# Designing a minibinder against a bacterial putative kinase inhibitor protein

The target is a putative kinase inhibitor protein from bacteria.

Target sequence: MTAPFTLTSPAFNNNDTLPLAQVHNGAGGANRSPELHWANPPAGTKSFALTCYDPDAPTGSGFWHWYIINLPADVHSLAENVAVDGLPAGARHGRNDYGDYNYGGACPPPGHGAHRYIFTIHALDCDHLDLPQDVTTARIGFTVWQHSLGSASLTATFGR

Starting binder sequence: QTYEEREEEHFERLWELFEPDARRRAARRARSLGEADDDEDEDSPAARARNRAKARPKFREHHKQFRKDPELRDMSPRELAEYIL

This is the structural model for those sequences.
């Protein structure tokens, strides 16, 4: 029997309202990435990717708020408000749908209703993804899926 | 040929190029998650059909993202396969 692969945060429980710390400045928040912890990855995990995706954004393809790739297999947490140069060695941010290489907080259109913000830790079968610095979100998403041994998610909601 | 027919043709041609890889990765994921018996013959017709069926809907989701991406949407299936594989 194997304990489940999990992703948790001390800042919120699954399906809670996203704390204002994690909301975009333009929506009244502080734009800070949440503290995150993951445990019990599948056997054979050689690295992780971390994503934050809003499937409810009215873009036809959702909105990618956050990517980190090449997190080492022995890393199982990230501090709140992770700085670009504070990531574990080898890890890097990808370009989110704001066009920045960081965490971009929740900013749903006023009156649209609450959106889901799905944080996902992806356990990968390789120690490194060799992707261009400016790789598109479609290619990051596909490449992560190709190499995924499993994933765990933590969802928050926010609307204004 | 309608837009929907062109999109489906593009998907099917890309899927043909990628299906063996997607099927094998689906089998690996199932094994890593404890969802498959270690003794199962992954090359059996039943296992191949099951893993193909698991992978195809996820692949279709990614195909939609490729077709909306300004850098990728004009690639032929062969060009796109060379780019992503």
């Amino acid at each position: 029997m194997t304990a489940p692969f999990t992703l948790t945060s001390p800042a919120f429980n699954n399906n809670d309202t996203l704390p204002l710390a994690q909301v975009h400045n333009g929506a009244g928040g502080a734009n800070r990435s949440p503290e995150l912890h993951w445990a019990n990855p599948p056997a054979g995990t050689k690295s992780f990717a971390l994503t934050c995706y809003d499937p409810d954004a009215p873009t036809g393809s959702g909105f990618w708020h956050w990517y980190i790739i090449n997190l080492p297999a022995d890393v199982h947490s990230l501090a709140e408000n992770v700085a670009v140069d504070g990531l574990p060695a080898g890890a890097r941010h990808g370009r989110n749908d704001y066009g920045d290489y960081n965490y971009g907080g929740a900013c749903p259109p006023p009156g649209h209703g609450a959106h889901r913000y799905i944080f996902t830790i992806h356990a990968l079968d390789c120690d490194h993804l060799d992707l261009p610095q400016d790789v598109t979100t479609a290619r990051i998403g596909f490449t992560v899926w190709q190499h995924s041994l499993g994933s765990a998610s933590l969802t928050a909601t926010f609307g204004r | 040929q309608t837009y929907e027919e062109r999109e489906e043709e593009h998907f099917e041609r890309l899927w043909e190029l990628f299906e063996p890889d997607a099927r094998r990765r689906a089998a690996r994921r199932a094994r890593s998650l404890g969802e498959a018996d270690d003794d199962e013959d992954e090359d059996s017709p039943a296992a191949r059909a099951r893993n193909r069926a698991k992978a195809r809907p996820k692949f279709r989701e990614h195909h939609k993202q490729f077709r909306k991406d300004p850098e990728l949407r004009d690639m032929s299936p062969r060009e796109l396969a060379e780019y992503i594989l």

Every structure and every change in binding described here is computed rather than measured.

## Trial 1: A22M

Which is predicted to bind more tightly, the A22M variant or the starting design? The variant, so it becomes the template, the design on which further substitutions are made.

Neither alanine nor methionine at this helix 1 position holds a steady contact with the target. Elsewhere, binder Arg29 gains a salt bridge to target Asp125 and a hydrogen bond to the backbone of target Gln146, while binder Asp69 loses its hydrogen bond to target Thr136. The benefit may therefore be indirect.

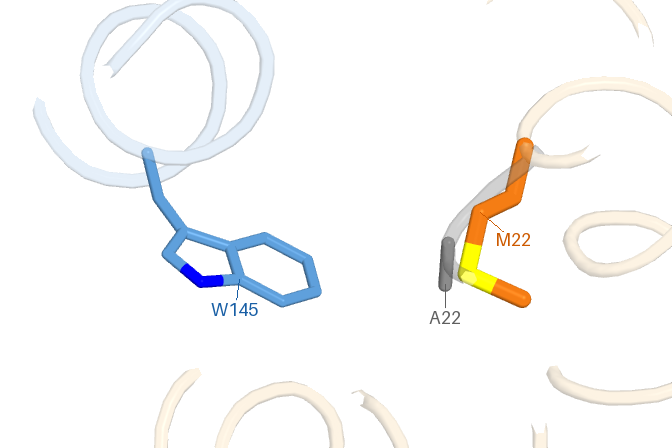
A22M beside target Trp145, with the old side chain gray, the new one orange and the target blue. Only one of the repeated predictions is pictured each time, with dashes for its possible hydrogen bonds; the text goes by what most predictions agree on, which may be fewer bonds.

## Trial 2: I84L

Would you expect I84L to strengthen, weaken or preserve binding? It preserves it, by this estimate, and the template keeps Ile84.

In helix 3, isoleucine rests against target Phe142. Leucine does too and also reaches target Arg139, so either greasy side chain seems adequate here.

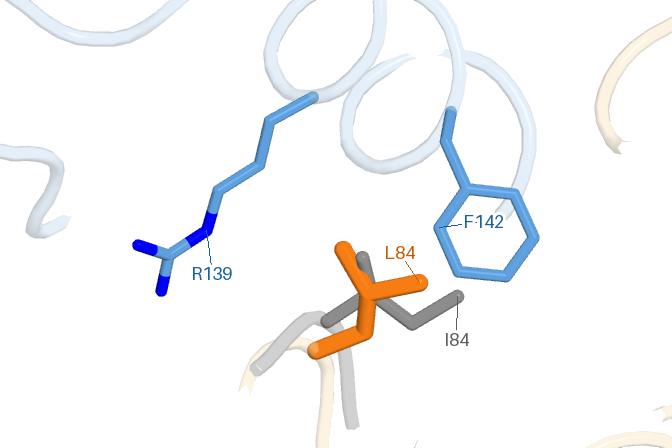
I84L with target Arg139 and Phe142.

## Trial 3: K68A

How is predicted binding affected by K68A? Positively, and Ala68 joins Met22 in the template.

Lys68, in binder helix 2, lies against target Gly60 and Ser61 and hydrogen-bonds to the Gly60 backbone. Alanine only grazes Ser61, but neighboring binder Asp69 regains its hydrogen bond to target Thr136. Perhaps holding a long, charged side chain against this loop costs more than its hydrogen bond repays.

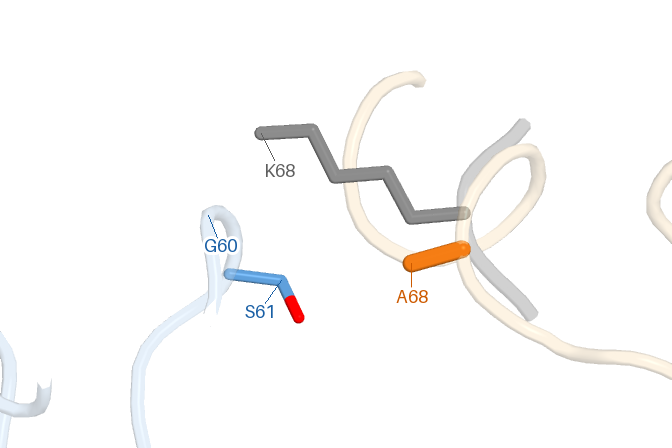
K68A with target Gly60 and Ser61.

## Trial 4: H62I

Set H62I beside the template: which should hold the target more tightly? The template, by a wide predicted margin, so His62 stays.

This helix 2 histidine fits against target Gly141, Phe142 and Trp145. Isoleucine keeps the aromatic neighbors but loses Gly141. A glycine leaves a shallow hollow on a helix, which a flat ring plausibly fills better than a branched side chain.

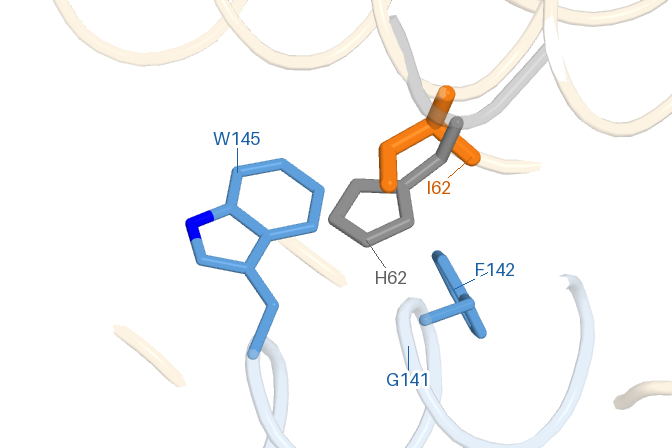
H62I with target Gly141, Phe142 and Trp145.

## Trial 5: Q65S

Does Q65S strengthen, weaken or preserve binding? It weakens it greatly, according to the prediction, and is dropped.

From helix 2, Gln65 hydrogen-bonds to target Trp64 and the backbone of target Ser61, and leans on target Ala138. Serine makes neither bond and only brushes Ser61 and Ala138. It is still polar, but apparently too short to span the gap.

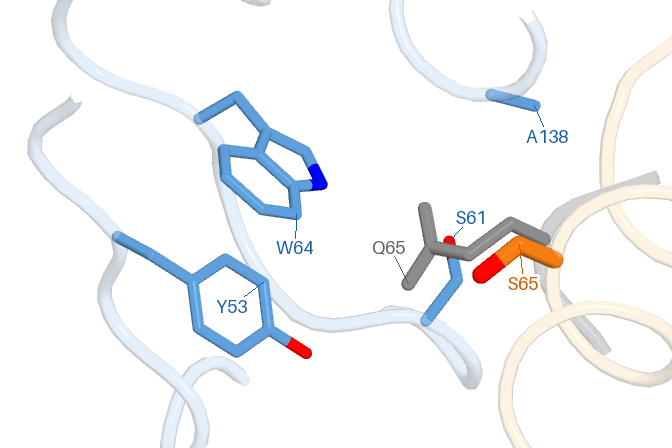
Q65S with target Tyr53, Ser61, Trp64 and Ala138.

## Trial 6: F66I

What does F66I do to binding? It lowers the computed affinity, so the template keeps Phe66.

The ring, on binder helix 2, covers target Ala138 and Phe142. Isoleucine loses Phe142 and scarcely reaches Ala138, probably leaving this hydrophobic patch less well buried.

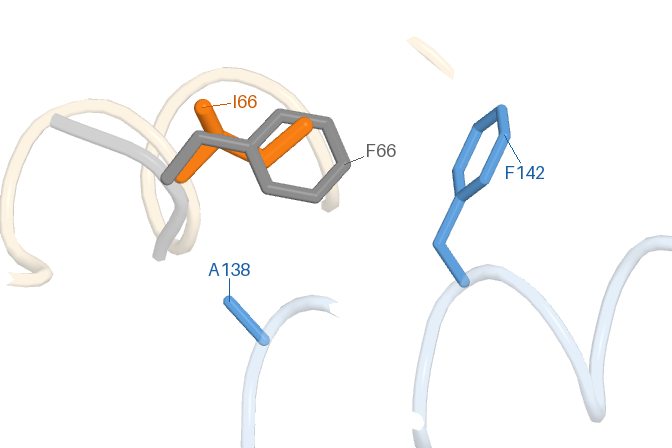
F66I with target Ala138 and Phe142.

## Trial 7: L72M

Between L72M and the template, which is the tighter binder? The template, as modelled, and Leu72 remains.

Leucine, in a binder loop, skims target Thr136 and Ala138, and methionine adds only a light touch on target Arg139. These contacts explain little, although elsewhere binder Arg29 loses its salt bridge to target Asp125 and binder Leu85 leaves target Phe142.

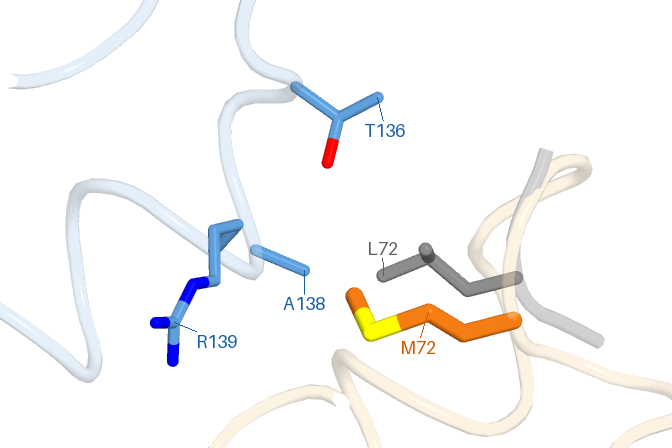
L72M with target Thr136, Ala138 and Arg139.

## Trial 8: F59W

What is your estimate for F59W: stronger, weaker or unchanged binding? Much weaker, by this calculation, so Phe59 stays.

Phe59, in helix 2, nestles against target Phe142 and Trp145. With tryptophan, the binder cannot be placed reliably on the target. The larger ring may not fit, but there are no trustworthy new contacts to confirm that.

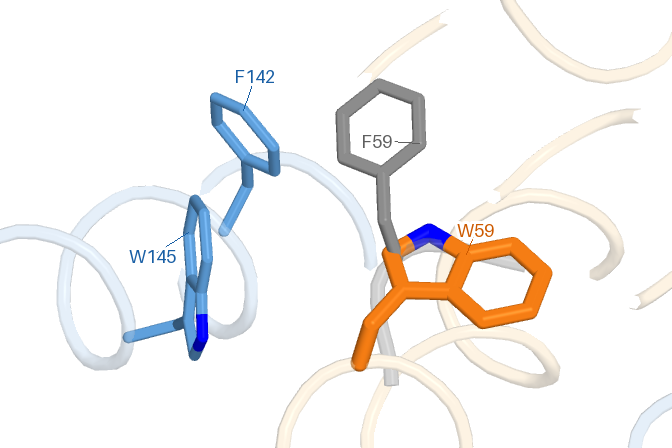
F59W with target Phe142 and Trp145.

## Trial 9: F18L

How does binding respond to F18L? Favorably, in the prediction, and the template now carries Leu18, Met22 and Ala68.

Phe18, in helix 1, lies against target Phe142 and Trp145, whereas leucine only grazes Phe142. One turn along, however, binder Met22 now settles onto target Phe142, Trp145 and Gln146. The smaller residue may give methionine room, outweighing the loss of the salt bridge between binder Arg29 and target Asp125.

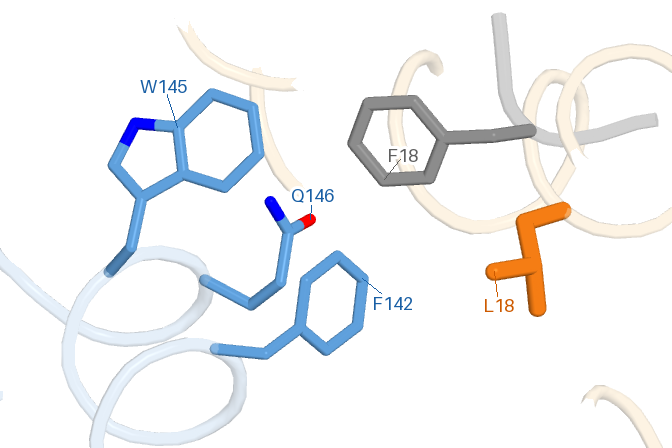
F18L with target Phe142, Trp145 and Gln146.

## Trial 10: Y83T

Compare Y83T with the template: which binds more tightly? The template is predicted to, by far, and it keeps Tyr83.

This helix 3 tyrosine lies along target Arg139 and makes a backbone hydrogen bond to it. The threonine variant yields no dependable bound arrangement. Since threonine has the same backbone, the likelier loss is the broad ring, a good partner for arginine.

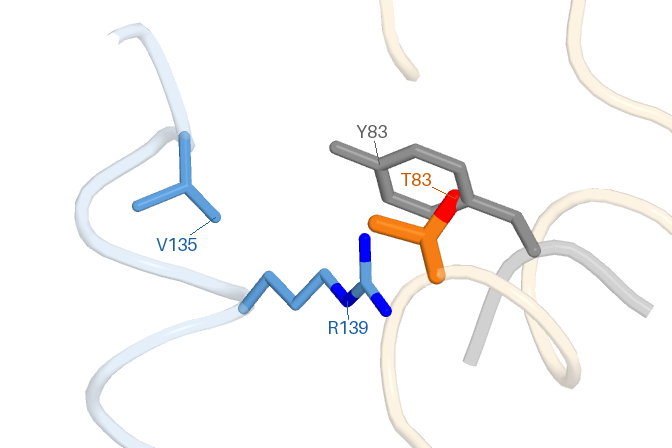
Y83T, with the variant laid onto the earlier design's pose, beside target Val135 and Arg139.

## Trial 11: F59W

With Leu18 in the template, does F59W strengthen, weaken or preserve binding? It weakens it sharply, by this estimate, and is again set aside.

Binder Phe59 still meets target Phe142 and Trp145, and tryptophan again leaves the binder's placement uncertain. Shrinking binder residue 18 does not appear to make room for it.

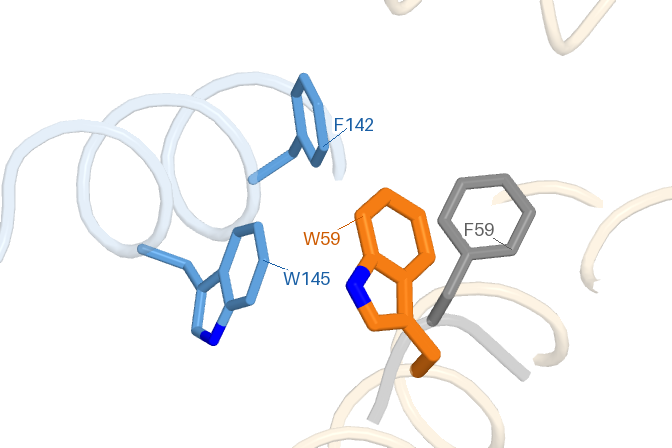
F59W beside target Phe142 and Trp145.

## Trial 12: K58M

How is binding affected by K58M? Very negatively, as computed, so Lys58 is retained.

Lys58, in helix 2, rests on target Trp145, while the methionine variant gives no convincing complex. Lysine offers an aromatic ring both a hydrocarbon stem and a positive charge. Losing that charge may be the problem, though the contacts cannot establish it.

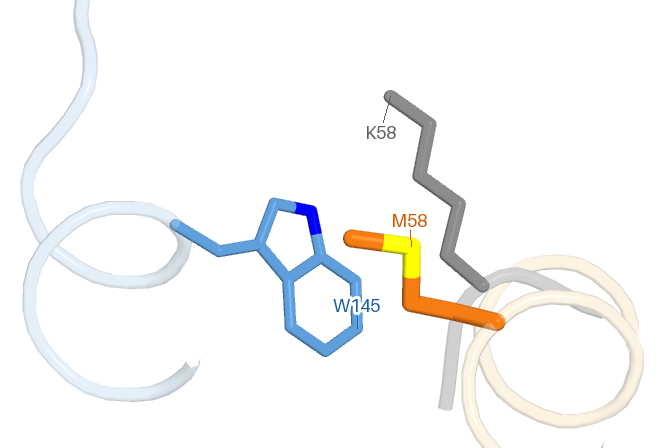
K58M, with the variant laid onto the earlier design's pose, beside target Trp145.

## Trial 13: R29Y

Which has the higher expected affinity, R29Y or the template? The template does, and Arg29 stays.

From helix 1, arginine runs along target Gln146, His147, Ser148 and Leu149, hydrogen-bonding to the backbones of Gln146 and Ser148. Tyrosine lies on target Ser148, Leu149 and Gly150 without those bonds. Binder Arg25 and Ser32 gain bonds to the target backbone, seemingly too little compensation. Arginine probably suits the exposed carbonyls where this target helix ends.

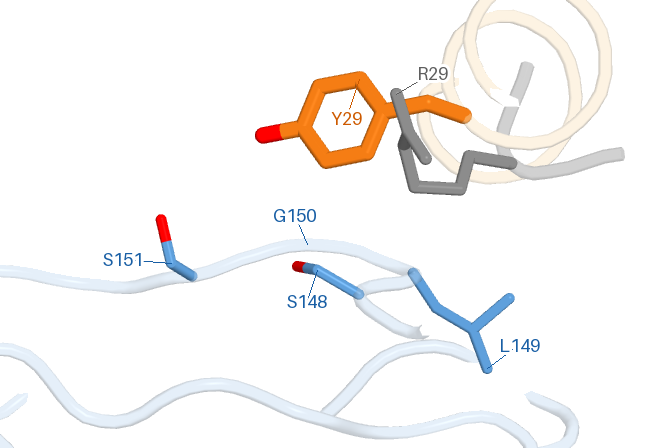
R29Y, with the old binder laid onto the new pose, beside target Ser148, Leu149, Gly150 and Ser151.

## Trial 14: I84L

On the present template, would I84L strengthen, weaken or preserve binding? It preserves it once more, in the prediction, and the template is unchanged.

Leucine again keeps isoleucine's contact with target Phe142 and adds target Arg139, while binder Gln65 loses its hydrogen bond to target Trp64. An added contact need not bring a net gain.

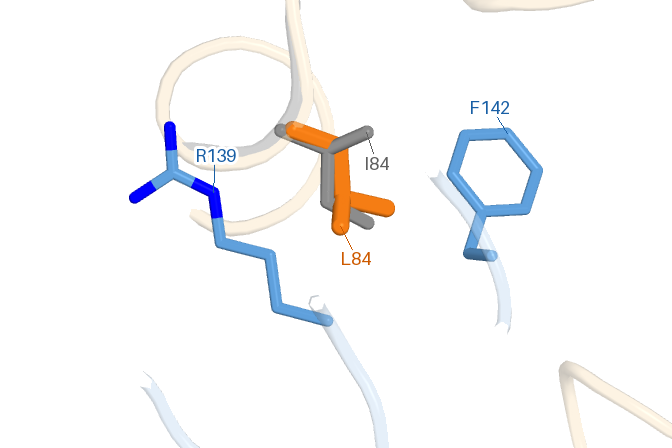
I84L beside target Arg139 and Phe142.

## Trial 15: L18I

What effect does L18I have on binding? A strongly negative one, as modelled, so Leu18 stays.

Leucine lightly touches target Phe142, but isoleucine finds no lasting contact, and binder Arg29 no longer lies against target Gln146 and His147. These modest changes hardly explain so large an effect. Isoleucine branches next to the backbone, which may disturb helix 1 in a way that leucine and phenylalanine do not.

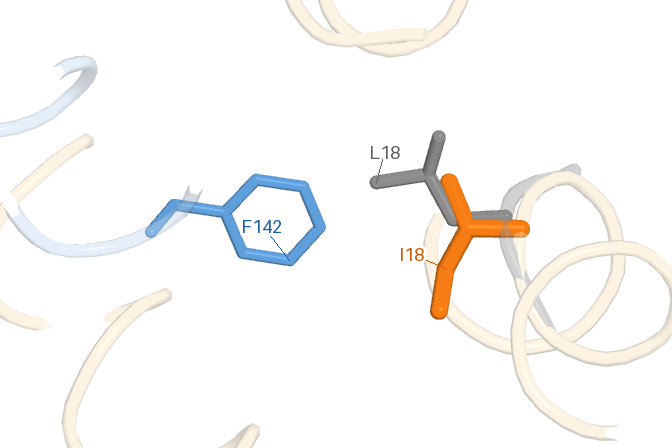
L18I with target Phe142.

## What the target wants from a binder

The best design combines A22M, K68A and F18L, and is predicted to bind far better than the starting design, with a confidently modelled interface.

Final binder sequence: QTYEEREEEHFERLWELLEPDMRRRAARRARSLGEADDDEDEDSPAARARNRAKARPKFREHHKQFRADPELRDMSPRELAEYIL

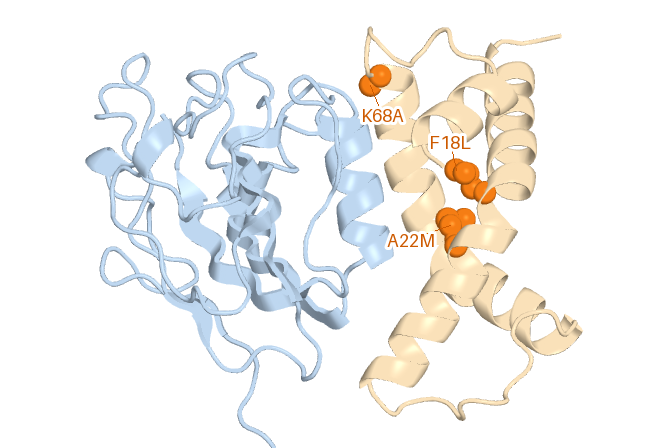
The whole final complex, with the target pale blue, the binder pale orange and the side chains that differ from the start as orange spheres.

The predictions favor a close fit around the target helix bearing Phe142 and Trp145. On the binder, that means rings of suitable size at Phe59, His62 and Phe66, lysine at 58, and methionine at 22 with leucine beside it at 18. Binder Tyr83 covers target Arg139, and binder position 84 accepts isoleucine or leucine.

Around this core, they favor long polar side chains that reach the target backbone, at binder Arg29 and Gln65, but alanine over lysine at 68 and leucine over methionine at 72. They advise against isoleucine at binder positions 18, 62 and 66, tryptophan at 59, methionine at 58, tyrosine at 29, and short replacements at 65 and 83.